Engineer: What surface does this minibinder cover on its target, a cytochrome b5-like heme/steroid binding domain family protein from the Leishmania donovani species complex?

The target sequence is: MSAEQHTEAQVSELEKRATSAEKQLQALRVKLEDGAGAAASGAKLEARLRELLKLMSEDRDECEMIRAQRDELMEENARLRAQVMKGEYRIKHLLRTIEEIEQAAMKEYTREEVAMHCTSQDYWVIVDRHVYHLDAEFVTTLHPGGLIILESAGKDGSVMFHEHHNLERVRPILEEYCIGKLKK

The 94-residue starting binder is: SLEERKERLAKKSKKRDEEIEELKKILKSMEKELEEKEGDESEETKQKKEIAKLLEQVLLGAEVYSILLDVIATGKKFTPEQEEKIKKSAAISS

The two are predicted to dock like this:
Amino acid sequence: MSAEQHTEAQVSELEKRATSAEKQLQALRVKLEDGAGAAASGAKLEARLRELLKLMSEDRDECEMIRAQRDELMEENARLRAQVMKGEYRIKHLLRTIEEIEQAAMKEYTREEVAMHCTSQDYWVIVDRHVYHLDAEFVTTLHPGGLIILESAGKDGSVMFHEHHNLERVRPILEEYCIGKLKK
Amino acid sequence: SLEERKERLAKKSKKRDEEIEELKKILKSMEKELEEKEGDESEETKQKKEIAKLLEQVLLGAEVYSILLDVIATGKKFTPEQEEKIKKSAAISS
Repeated sequence: MSAEQHTEAQVSELEKRATSAEKQLQALRVKLEDGAGAAASGAKLEARLRELLKLMSEDRDECEMIRAQRDELMEENARLRAQVMKGEYRIKHLLRTIEEIEQAAMKEYTREEVAMHCTSQDYWVIVDRHVYHLDAEFVTTLHPGGLIILESAGKDGSVMFHEHHNLERVRPILEEYCIGKLKK
Repeated sequence: SLEERKERLAKKSKKRDEEIEELKKILKSMEKELEEKEGDESEETKQKKEIAKLLEQVLLGAEVYSILLDVIATGKKFTPEQEEKIKKSAAISS
């Protein structure tokens, strides 16, 4: 049962108890107003009041039990939320560490090495100091901008790339073809 | 929806509080009548004193019950005034 469904069950139970309590109080008021002169005997009214007192005590004990259960669940919920927050922080740190390791392990290429890969069948390009090896089929056939991409073959195409692309859309795609970075 | 159910519960709590106030008026009337008969030791007067005592205890219990239902529904903590009433009610039930 989800947290929302559990809360709805508690509220539904409270509605039932509130309705019952209201009816009991209304019945008592009617009896007291009627009995002011007629005396359904005082003994009957006294017995009814003692019965109501017992029922009130039983209802109070049940409500205290429900309240205690709710408080215990709320405390556990807070504990679990804290664990989730700690886990999210650890994941964020690990992802940063992985990125640092990947950058440190990345192969380095000179501009001369990249320049040797300047054909449609062997296509490398430098974008933002990273080296990408693009598929021949993409370069010759699938690239939406057509064959203009060949102008950057084996060269630093950062300026042309930024002029013609939305980086947020393209960078995830381009990242799959990264083979290294430019040597300093 | 949960918000609609909470609103209905709050409305019923208000109705319950109104009934409690009407019963308190009846109790005050009974207490005033008993003061006018101070010193009367008839069986009728003794029985009326017992009924007023029981009614007062029932009303305290009803107030505590209403407090507990409200706290369960809203998640609020008890006020110091509410805690005192709960202690008084528990003493009667013990």

Analyst: It covers two long helical stretches, roughly target residues 4 to 33 and 39 to 70. Target leucines, including L14, L25, L32, L49 and L53, form a hydrophobic strip bordered by charged residues such as E15, R29, R60 and R67. All structures and outcomes here are predictions, with no measured affinities behind them. Each candidate is compared with the template, meaning the best design so far.

Engineer: What does R5L do in the binder's first helix?

Analyst: Predicted binding is unchanged. Arginine lies against target V11 and forms a salt bridge with E15. Leucine gives up the bridge but touches target E8 and V11, so that charge pair seems dispensable. The template keeps R5.

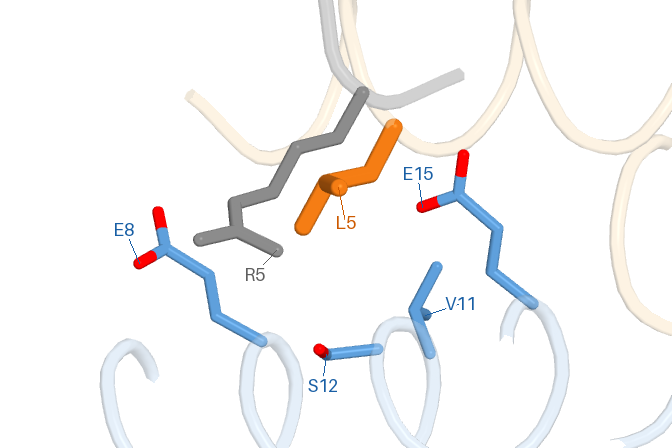
R5L beside target E8, V11, S12 and E15, with the old side chain gray, the new one orange and target residues blue. Each close-up shows one of several predicted models, with close polar atoms joined by dashes; some don't hold up in repeat predictions, and the text doesn't count them.

Engineer: And R8K, one turn along?

Analyst: It comes out behind in the prediction. Binder R8 also forms a salt bridge with target E15, while the lysine candidate has no reliable placement on the target. Both residues are positive, so arginine's reach or broad hydrogen-bonding group may matter, though there are no new contacts to confirm that.

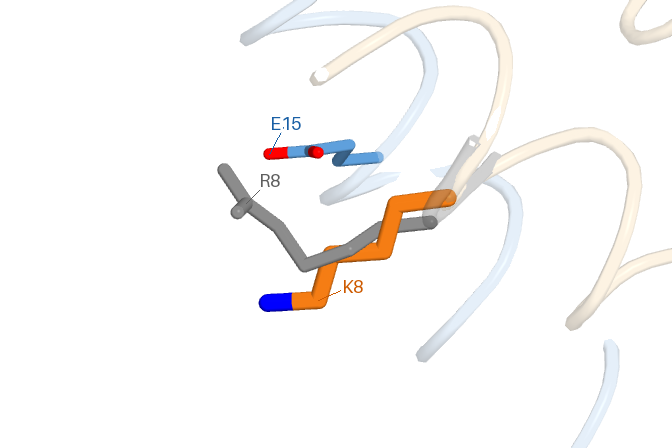
R8K laid onto the earlier design's pose, with target E15.

Engineer: What about histidine at position 5, R5H?

Analyst: The prediction puts it level with the template. Histidine trades the salt bridge to target E15 for a hydrogen bond and touches E8, V11 and S12. Position 5 appears to accept quite different side chains, and R5 stays.

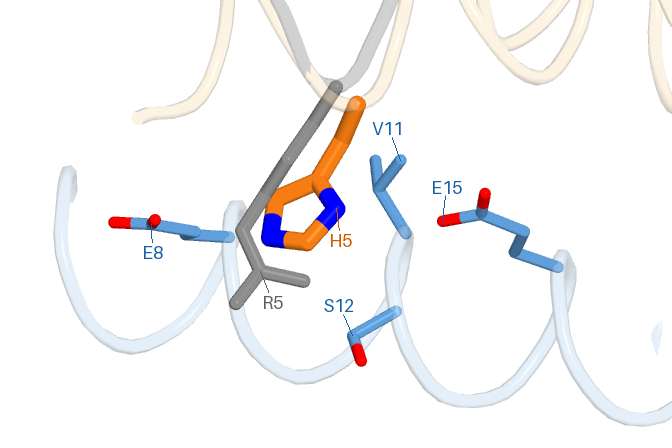
R5H with target E8, V11, S12 and E15.

Engineer: How does L55F fare in the second helix?

Analyst: Predicted binding is greatly reduced. Binder L55 rests on target L32 in the hydrophobic strip, and with phenylalanine the complex has no dependable arrangement. A rigid ring may be too bulky for a space that suits leucine, but that is an inference.

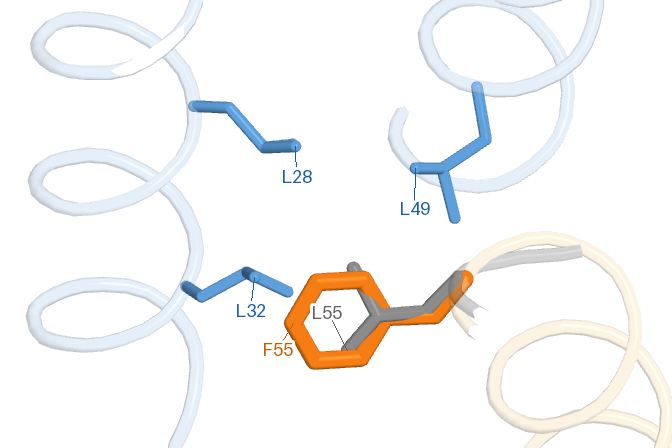
L55F laid onto the earlier design's pose, with target L28, L32 and L49.

Engineer: And S89A, in the third helix?

Analyst: This candidate falls behind in the prediction. Serine hydrogen-bonds to target R60, whereas alanine has no hydroxyl and makes no lasting target contact. Binder L23 also loses its contact with target L25. The missing link to R60 may explain the setback in this template.

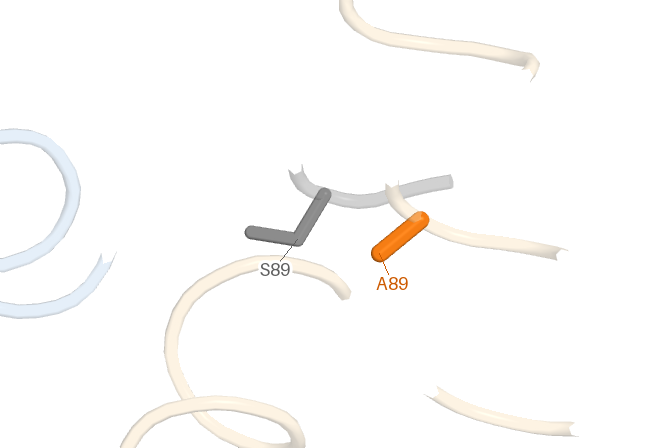
S89A with the old binder laid onto the new pose and no target residue near enough to draw.

Engineer: What happens with L68W in the second helix?

Analyst: Predicted binding stays about the same. Leucine touches target R60, C63 and E64, while tryptophan keeps the latter two and exchanges R60 for R67. There seems to be room for a large ring here, but no benefit, so the starting design remains the template.

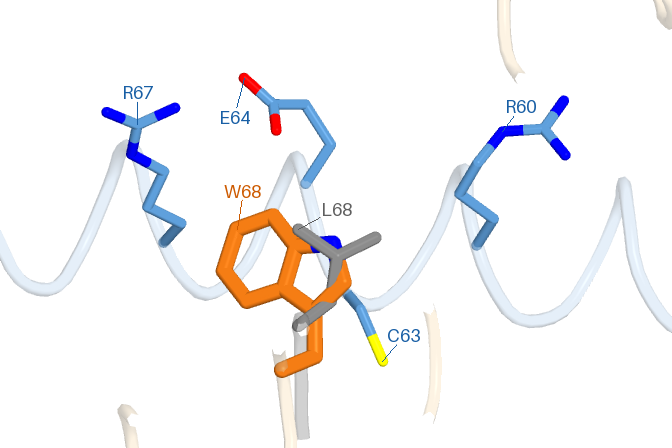
L68W with target R60, C63, E64 and R67.

Engineer: What about F78P, in the loop after that helix?

Analyst: It comes out ahead in the prediction and becomes the template. Phenylalanine lies against target R67, which proline only grazes, and far away binder R16 gains a contact with target E22. The local contacts don't explain the improvement. Proline restricts the backbone and might favor a useful loop shape.

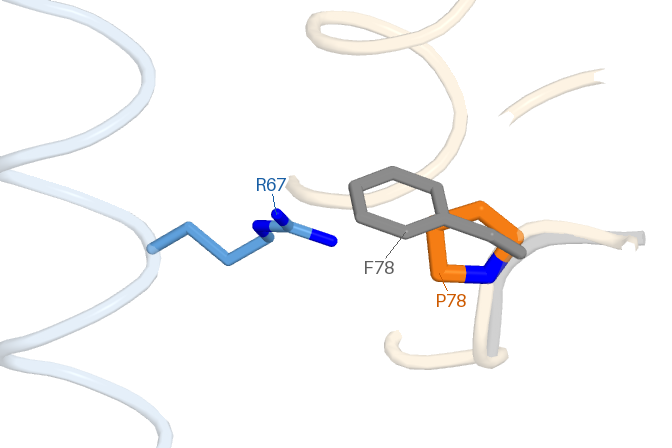
F78P with target R67.

Engineer: And R16L, back in the first helix?

Analyst: Predicted binding is improved, and the change is carried forward alongside F78P. Arginine touches target E22, while leucine touches both A21 and E22. A compact hydrophobic side chain plausibly suits the small nonpolar surface at that alanine. The effect may be spread out, since binder L2, R8 and L9 gain contacts while V58, A62 and L69 lose some.

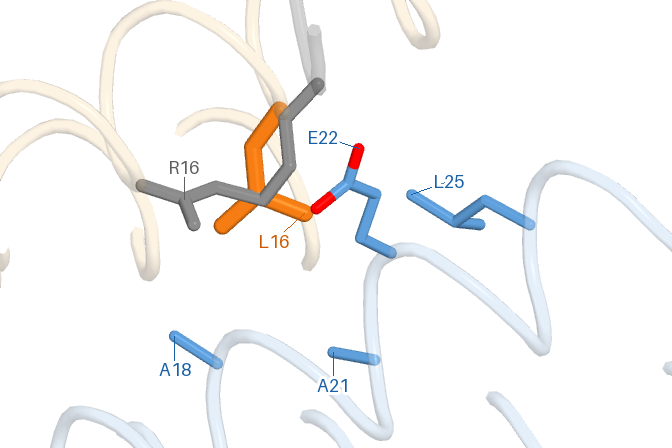
R16L with target A18, A21, E22 and L25.

Engineer: What does L54E do in the second helix?

Analyst: It reduces predicted binding, so L54 stays. Leucine sits against target E46, L49 and R50. With glutamate the binder adopts a different pose, where the new residue touches target L28 and forms a salt bridge with K31. The original site probably disfavors a negative charge beside a leucine and another glutamate.

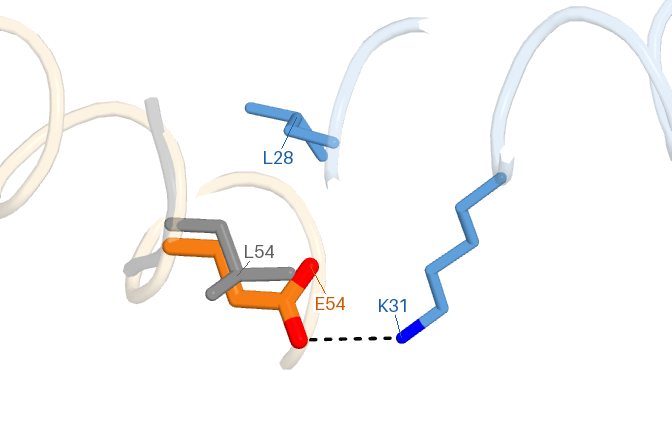
L54E with target L28 and K31, the old binder laid onto the new pose.

Engineer: How about A90Q in the third helix?

Analyst: The prediction is essentially a tie. Alanine only brushes target R60, and the longer glutamine settles against it. That added contact brings no evident advantage, and the template keeps alanine.

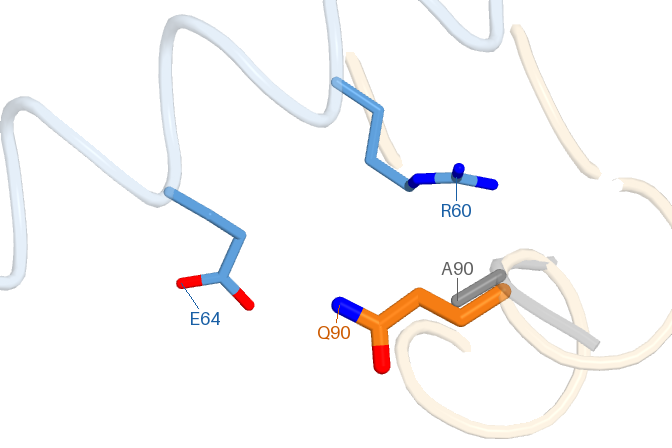
A90Q with target R60 and E64.

Engineer: And I51Q, in the second helix?

Analyst: Predicted binding holds steady. Isoleucine touches target L45 and L49, and glutamine retains only L45. A close approach between two negative residues, binder E50 and target E46, also disappears, which might offset the lost packing. The change is not kept.

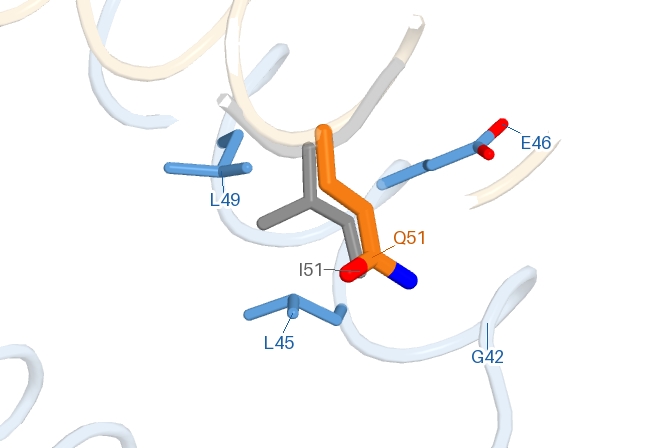
I51Q with target G42, L45, E46 and L49.

Engineer: What about I72L, near the far end of that helix?

Analyst: It comes out neither ahead nor behind in the prediction. Both side chains touch target C63 and I66, with isoleucine also reaching L14 and leucine reaching R67. Either hydrophobic shape seems adequate, and I72 remains.

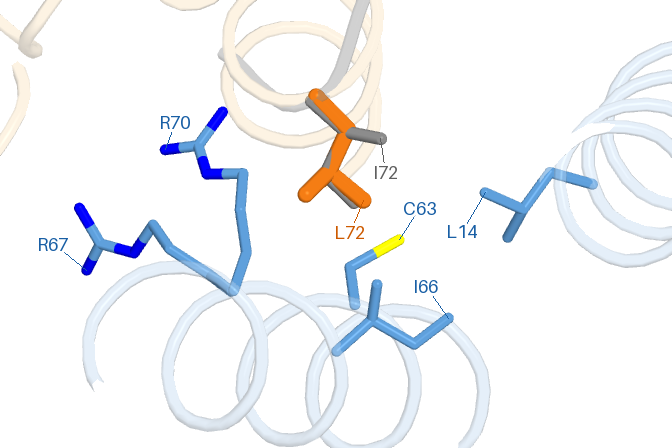
I72L with target L14, C63, I66, R67 and R70.

Engineer: How does Q47M fare, near the start of the same helix?

Analyst: Predicted binding is unchanged. Glutamine and methionine both lie against target G42, although binder E50 stops packing against target E46. Glycine has no side chain, so it may offer little to a more hydrophobic partner. The template keeps Q47.

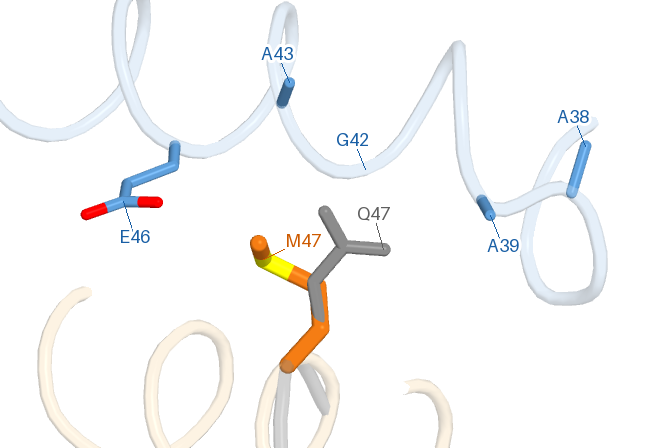
Q47M with target A38, A39, G42, A43 and E46.

Engineer: And L16I, in the first helix?

Analyst: This candidate matches the template in the prediction, so leucine stays. Isoleucine keeps target E22 and touches A18 in place of A21. Nearby, binder E19 gains a hydrogen bond to target Q26 but loses packing against L25 and R29. The tie fits a preference for a medium-sized hydrophobic residue at position 16, however it branches.

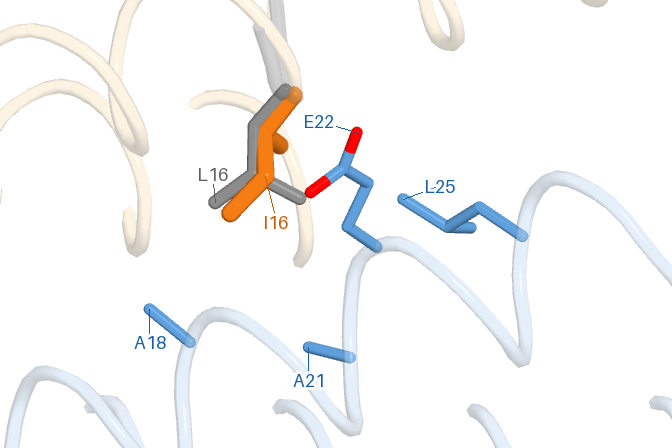
L16I with target A18, A21, E22 and L25.

Engineer: What does S89A do on the current template?

Analyst: Here predicted binding is about the same, and serine is retained. The hydrogen bond to target R60 now comes from the binder's backbone, so alanine preserves it and also rests against that arginine. This may be why the same change is costly on the starting design, where it removes the link.

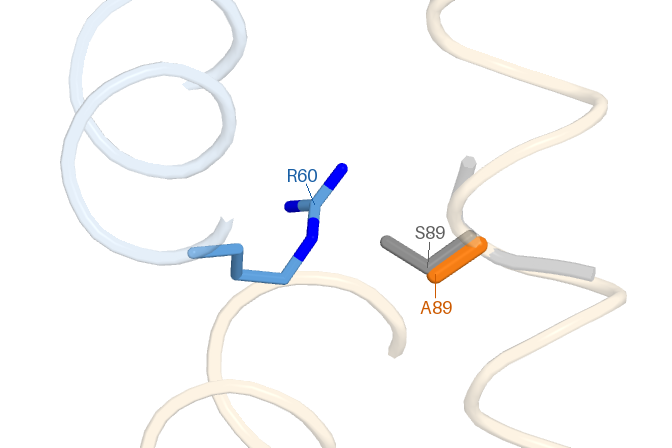
S89A with target R60.

Engineer: Which design is best overall?

Analyst: The one carrying F78P and R16L, which comes out far ahead of the start in the prediction and has a confidently modelled interface.

Its sequence is: SLEERKERLAKKSKKLDEEIEELKKILKSMEKELEEKEGDESEETKQKKEIAKLLEQVLLGAEVYSILLDVIATGKKPTPEQEEKIKKSAAISS

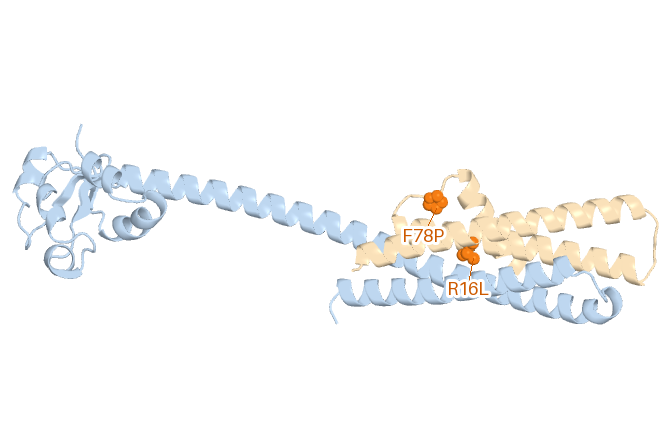
The whole final complex, with the target pale blue, the binder pale orange and the side chains changed by R16L and F78P as orange spheres.

Engineer: So what does this target want from a binder?

Analyst: The predictions favor aliphatic side chains along its hydrophobic strip: leucine or isoleucine at binder position 16, and leucines at 54 and 55, near target L49 and L32. Hydrophobic residues at binder positions 68 and 72 cover the area around target C63, with more freedom of shape. At the charged borders, the predictions favor arginine at binder position 8 facing target E15, and a hydrogen bond from binder position 89 to target R60, for which the backbone can suffice. Proline is favored at loop position 78 despite making little contact.

Binder positions 5, 47, 51 and 90 tolerate the alternatives tried without a predicted gain. The changes to avoid, on these predictions, are lysine at 8, glutamate at 54, alanine at 89 where it breaks the link to target R60, and above all phenylalanine at 55.